Side chain choices for a minibinder against a DUF4440 protein

The binder covers an exposed strand edge and the neighboring helix of its target, a DUF4440 domain-containing protein from Alphaproteobacteria. This surface offers backbone hydrogen bonds, a hydrophobic groove and a rim of polar side chains.

Target sequence: MANDAHADPLHAALQRFAEAWARGDIEVLTELLSSTYTHNDATGAHLSRDGWLSYAAKRTGRRTQITFCDVEIRLFDDMAVVTGFNDISGGGILNAEDSRDLSIAFTQVWRRGNGRWLREAFQATPVQDLTYA

Starting 72-residue binder: ELRPRTRFSLDKIKAAVAKETGSDDEIDIVAALKFRVKDDPDGNLVTAIVTYEDSKGLKVVTFTAPRDALAR

A model of the two together, with the target as the first chain:
Amino acid sequence: MANDAHADPLHAALQRFAEAWARGDIEVLTELLSSTYTHNDATGAHLSRDGWLSYAAKRTGRRTQITFCDVEIRLFDDMAVVTGFNDISGGGILNAEDSRDLSIAFTQVWRRGNGRWLREAFQATPVQDLTYA
Amino acid sequence: ELRPRTRFSLDKIKAAVAKETGSDDEIDIVAALKFRVKDDPDGNLVTAIVTYEDSKGLKVVTFTAPRDALAR
Repeated sequence: MANDAHADPLHAALQRFAEAWARGDIEVLTELLSSTYTHNDATGAHLSRDGWLSYAAKRTGRRTQITFCDVEIRLFDDMAVVTGFNDISGGGILNAEDSRDLSIAFTQVWRRGNGRWLREAFQATPVQDLTYA
Repeated sequence: ELRPRTRFSLDKIKAAVAKETGSDDEIDIVAALKFRVKDDPDGNLVTAIVTYEDSKGLKVVTFTAPRDALAR
């Protein structure tokens, strides 16, 4: 019996998405989004699928480095909830200059259909630097 | 017990990739995903899936390492 924790096609889809996002590979991003995708970004903008893809298309080059940490997957049959943090260096917004870093806490919803995982929804919350006592 | 978010170092991730692959090429990290390890309640380990680029092109490596080996 296969171990789902590491060989899960969802892990592969998450990695493929992160790679495509960092490189601005719109064809791959388009393949990984549900037709009903919605995106709430860190600024509070609520984007449709095409709205988000237009934003993503304005990224050029490979100057953005994306590090996801504390990623956890919870599976519910053909749905998954993915939580974690994303530290973005080199600008993760329309102004992709190296002058701005962004950290977000995210919740993502993914849906499996016909053997493929597609991202259905994304919610970001900006993360302030926190000092724990 | 509440644990603070661990910040990861890109330089340490590069070093871990070099060690895992045996390569001494200069690399650029494109994307790194760090997952909690199942059945590690202390959170001492992470499983990393790292997309990087070297002189030969774009590559992916997966490895498990102590969290401290990748942290700032």

The binder's first strand pairs with target residues Ile66 to Val71, while its other strands face the helix. Every effect on binding described here comes from a calculation on a modelled structure, with nothing measured experimentally. Each mutant is compared with the parent sequence, meaning the best design so far, and mutations are always in the binder.

The first mutant has tryptophan in place of Leu33, which rests against target Leu14, Gln15 and Phe68. Predicted binding is essentially unchanged. The indole trades Gln15 for Ala18 and Val71, but binder Lys34 loses a hydrogen bond to Phe68, so gains and losses may cancel.

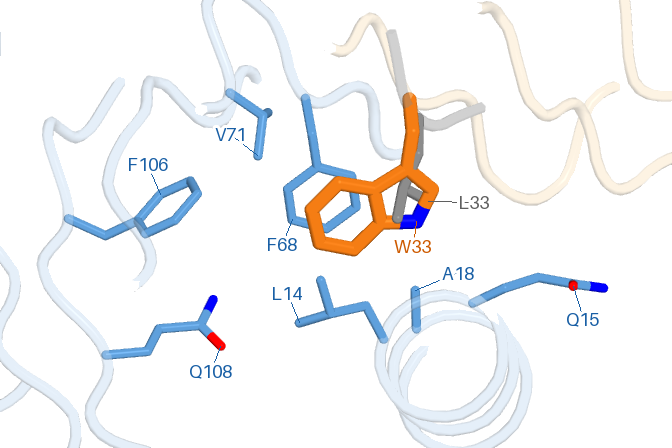
Tryptophan in place of Leu33 near target Leu14, Ala18 and Phe68, with the old side chain gray, the new one orange and target residues blue. Dashes in these pictures mark polar contacts in a single prediction; the text counts only contacts that most of the models share.

Next comes lysine in place of Ala32, whose backbone pairs with target Ile66 and Phe68. This underperforms in silico. The binder cannot be placed reliably, so there are no contacts to interpret.

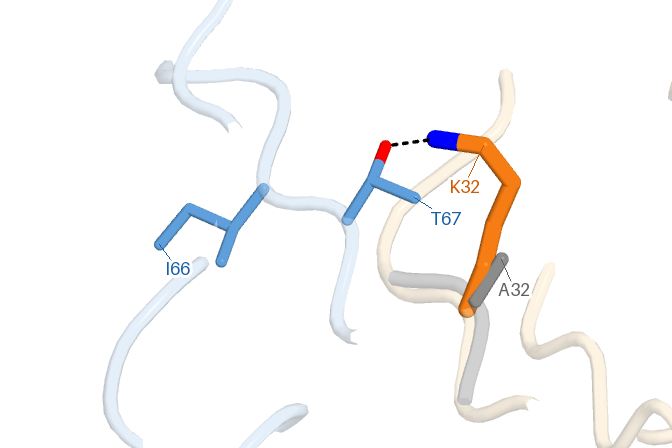
Lysine in place of Ala32, near target Ile66 and Thr67.

Isoleucine in place of Lys34 alters a residue that touches target Cys69 and makes backbone hydrogen bonds with Phe68, Asp70 and Val71. The mutation is predicted to strengthen binding and is kept. That pairing persists, and binder Arg36 gains a salt bridge to Asp70, although Val30 loses its bond to target Ile66. A beta-branched residue plausibly steadies the strand.

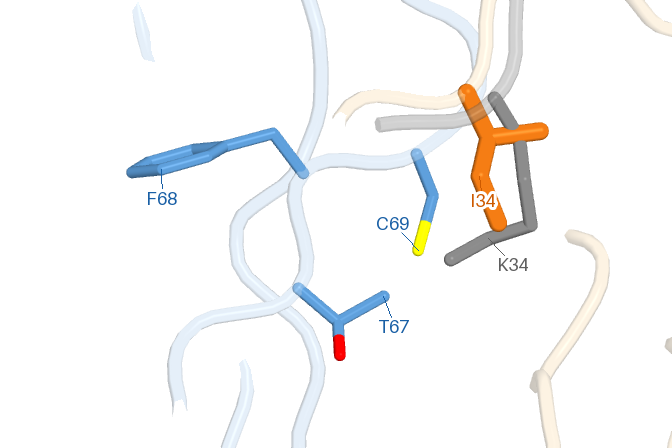
Isoleucine in place of Lys34, near target Phe68 and Cys69.

Lysine in place of Ala31 lengthens a side chain facing Ala18 on the target helix. It is predicted to destabilize the complex severely. Lysine also reaches target Ile66 and Phe68, but binder residues 30, 33 and 34 all lose contacts, suggesting that its bulk pries the strand away.

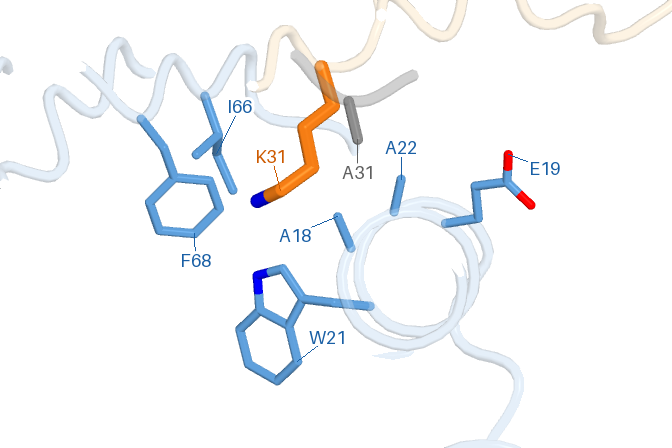
Lysine in place of Ala31, among target Ala18, Ile66 and Phe68.

In a binder loop, tyrosine in place of Phe8 adds a hydroxyl to a ring lying on target Cys69. The mutant outperforms in silico and becomes the parent sequence. The ring stays on Cys69 while binder Arg36 loses contacts with Asp70 and Val71, which leaves the gain unexplained.

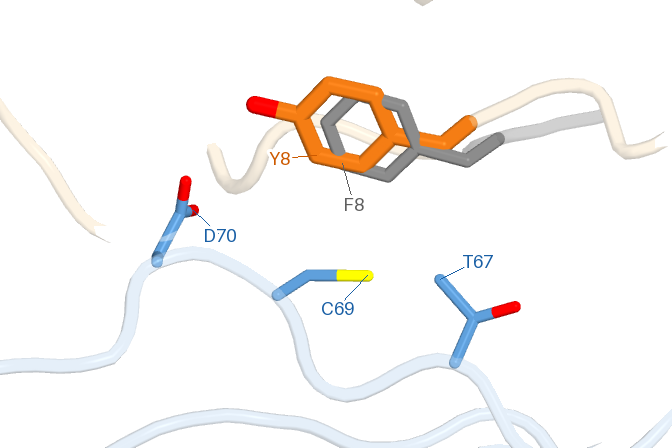
Tyrosine in place of Phe8, beside target Cys69 and Asp70.

Proline in place of Phe35 removes a first-strand ring that covers target His11, Leu14 and Val71. This is predicted to weaken binding greatly. Only the His11 contact survives. Lost hydrophobic burial is a likely cause, and proline may also distort the strand.

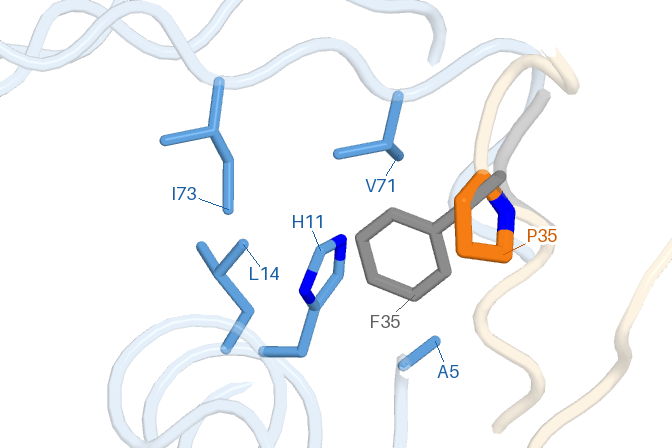
Proline in place of Phe35, near target His11, Leu14 and Val71.

On the third strand, threonine in place of Val60 changes a residue leaning on target Gln15. The mutant underperforms in silico. Threonine only grazes Gln15 and Glu19, so exchanging a methyl for a hydroxyl probably costs useful packing.

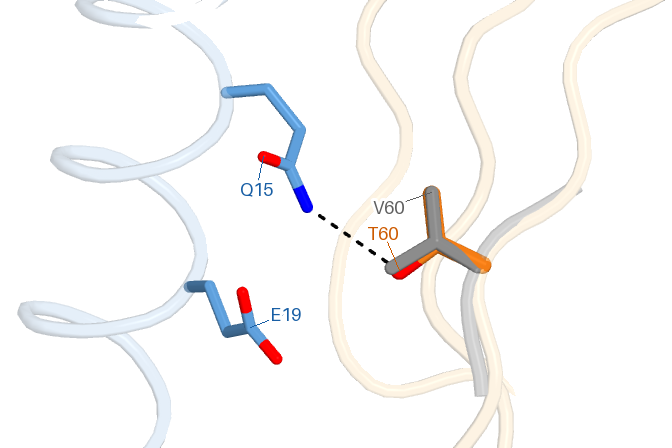
Threonine in place of Val60, near target Gln15 and Glu19.

Valine in place of Ile29 trims a first-strand residue that scarcely reaches target Gln65. The computed result is about level, and isoleucine stays. Valine is similarly peripheral, which probably explains the indifference.

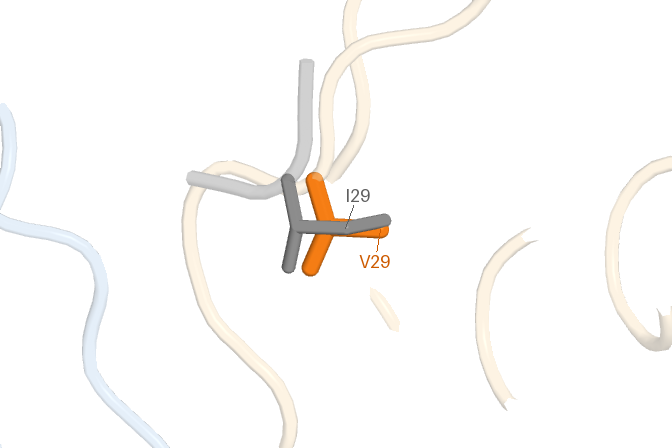
Valine in place of Ile29, with no target residue near enough to draw.

Next door is leucine in place of Val30, whose backbone bonds to target Ile66 in the current parent sequence. The mutation is predicted to destabilize the complex. Leucine keeps that bond and adds contacts with target Ala22 and Arg23, so the contacts offer no explanation. Losing beta branching may matter.

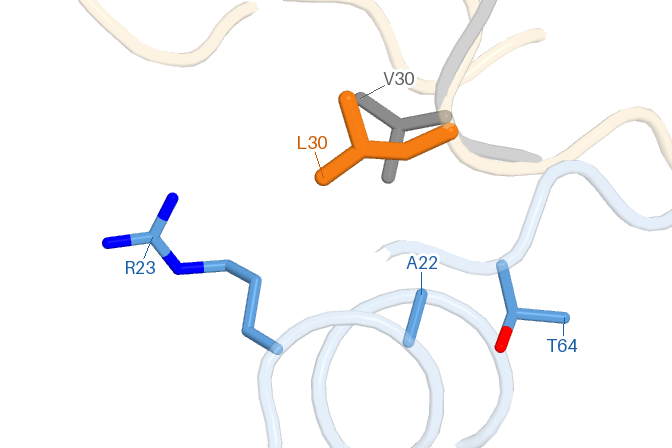
Leucine in place of Val30, beside target Ala22 and Arg23.

A double loop mutant has lysine in place of Arg5 and phenylalanine in place of Arg7. Both arginines form salt bridges with target Asp129, and Arg5 also engages Phe85, Asp87 and Ser103. Predicted binding hardly moves, and neither mutation is kept. Both new residues lie against Phe85, and binder Arg72 picks up a salt bridge to Asp87, perhaps offsetting the lost charge pairs.

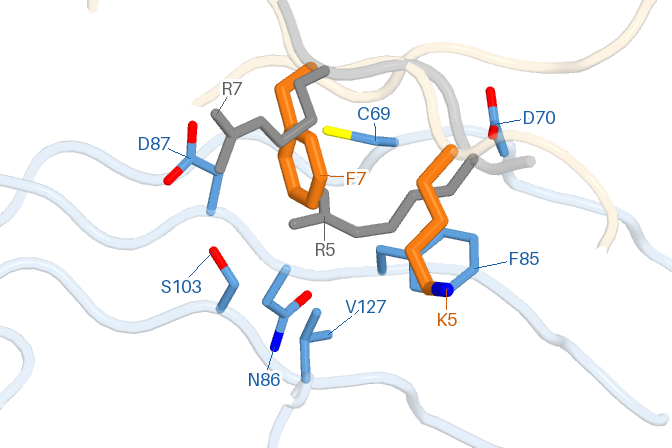
Lysine in place of Arg5 and phenylalanine in place of Arg7, near target Phe85, Asp87 and Val127.

Asparagine in place of Asp28, which hydrogen bonds to target Gln65, comes with alanine in place of Val30, the backbone partner of target Ile66. Together they underperform badly in silico. The Ile66 bond remains, but Asn28 has no lasting contact and binder Val60 leaves Gln15. The lost hydrogen bond or alanine's lower strand preference could be responsible, and this mutant cannot separate them.

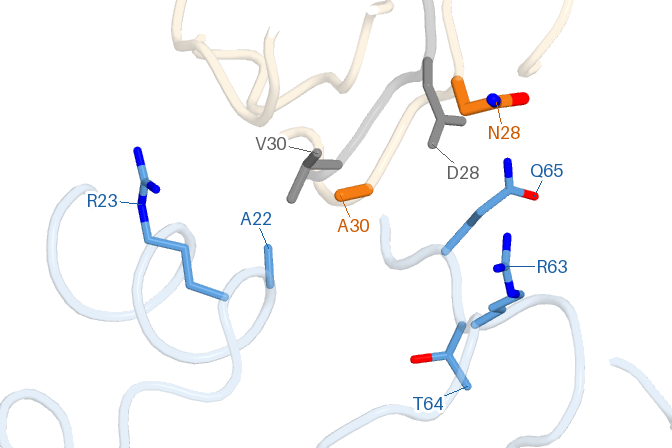
Asparagine in place of Asp28 and alanine in place of Val30, near target Arg23 and Gln65.

Lysine in place of Leu58 puts a charge where the third strand lies across target Glu19 and Arg23. It is predicted to weaken binding. A salt bridge to Glu19 forms, but apparently this does not repay the lost packing against both side chains.

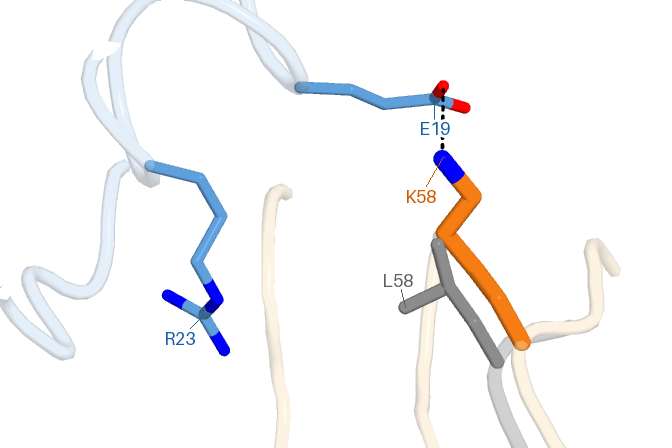
Lysine in place of Leu58, facing target Glu19 and Arg23.

Phenylalanine in place of Leu58 offers the same two target residues a ring. This underperforms in silico. Only Arg23 stays in contact, and binder Asp28 loses its bond to Gln65. A flat ring may span the pair less well than leucine.

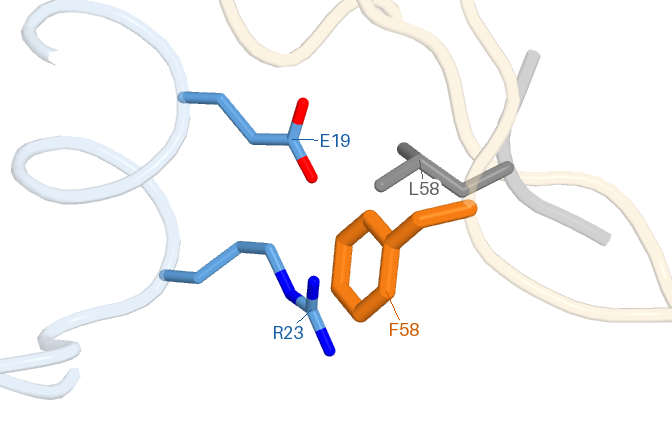
Phenylalanine in place of Leu58, facing target Glu19 and Arg23.

Another mutant combines lysine in place of Gly22, a loop residue without steady target contact, with proline in place of Ala32, which touches target Thr67 and pairs with Ile66 and Phe68. It is predicted to stabilize the complex, and both mutations carry forward. Proline lacks an amide hydrogen and gives up the Ile66 bond, while keeping the other contacts. Binder Tyr8 and Val30 gain hydrogen bonds to target Asp70 and Gln65, respectively, though Asp28 loses its own. Proline may preorganize the strand, but Lys22, still without a partner, could contribute indirectly.

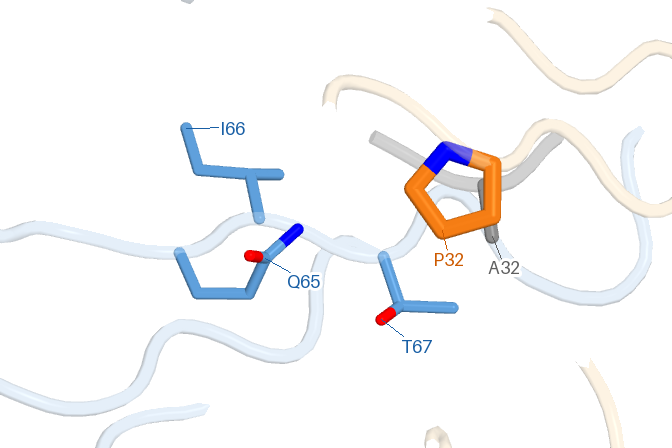
Proline in place of Ala32, beside target Gln65, Ile66 and Thr67.

Alanine in place of Ile34, which pairs with target Phe68, Asp70 and Val71, is combined with phenylalanine in place of Leu70, a loop residue with no consistent contact. The combination is predicted to weaken binding. Contacts at both positions are unchanged. A preference for beta branching at 34 would fit, but Phe70 may share the blame.

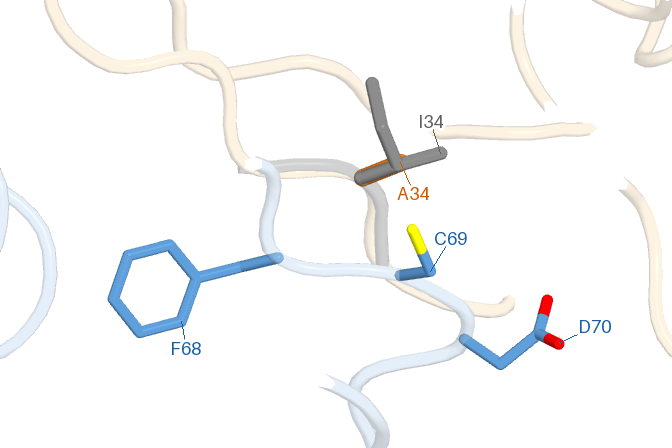
Alanine in place of Ile34, near target Phe68, Cys69 and Asp70.

Histidine in place of Pro32 changes the residue that sits on target Thr67 and bonds to Phe68. The mutant underperforms by a wide margin in silico. Histidine restores the Ile66 backbone bond and adds a hydrogen bond to Thr67, yet binder Tyr8 and Val30 lose their new bonds. The geometry around proline seems to matter more than extra local bonding.

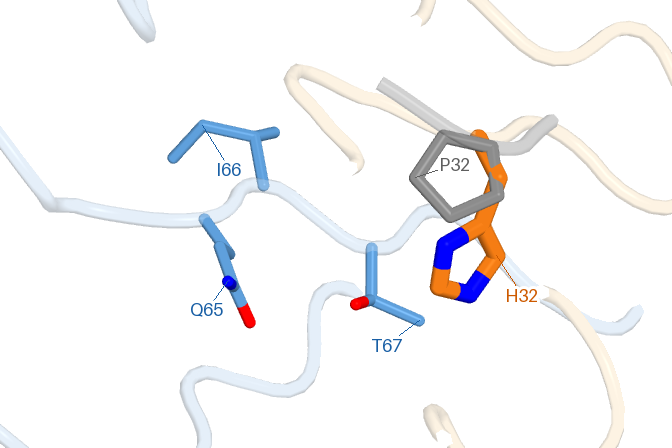
Histidine in place of Pro32, beside target Ile66 and Thr67.

Tyrosine in place of Leu58 revisits the contact with target Glu19 and Arg23. Predicted binding is about the same, so leucine stays. Like phenylalanine, tyrosine touches only Arg23, so these contacts do not explain why it is tolerated. Its hydroxyl may suit the polar rim, or the changed parent sequence may matter.

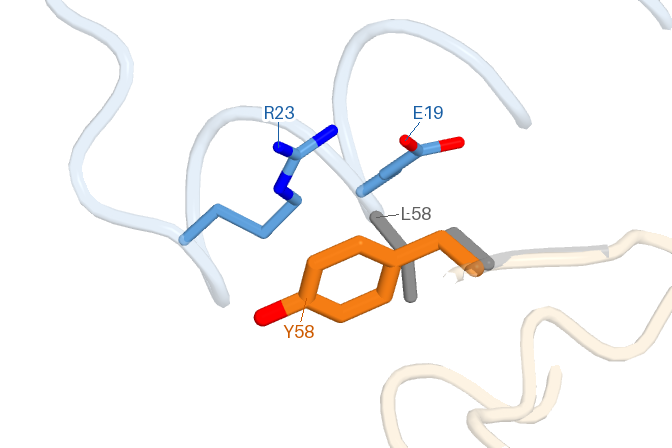
Tyrosine in place of Leu58, facing target Glu19 and Arg23.

The best design carries Tyr8, Lys22, Pro32 and Ile34. It far outperforms the starting binder in silico, and its interface is modelled with confidence.

Final sequence: ELRPRTRYSLDKIKAAVAKETKSDDEIDIVAPLIFRVKDDPDGNLVTAIVTYEDSKGLKVVTFTAPRDALAR

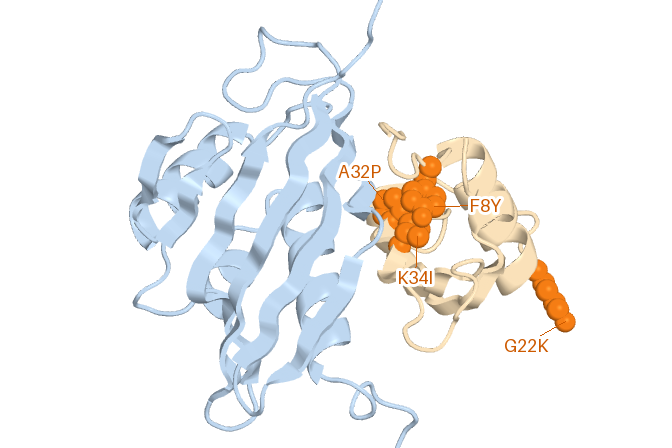
The final complex, with the target pale blue, the binder pale orange and the mutated side chains as orange spheres.

The predictions favor a binder strand paired with the target edge from Phe68 to Val71, with small Ala31, hydrophobic Leu33 and aromatic Phe35 facing the groove. Between these, they favor residues that probably hold the backbone in shape: beta-branched Val30 and Ile34, and Pro32, which arrives together with Lys22. Binder Leu58 and Val60 supply nonpolar packing on the helix, Tyr8 covers target Cys69 and bonds to Asp70, and arginines pair with the acidic rim.

The changes to avoid are lysine at 31, lysine or histidine at 32, proline at 35, leucine at 30, threonine at 60, and lysine or phenylalanine at 58. An added contact is a poor guide to predicted binding here, especially when neighboring residues lose theirs.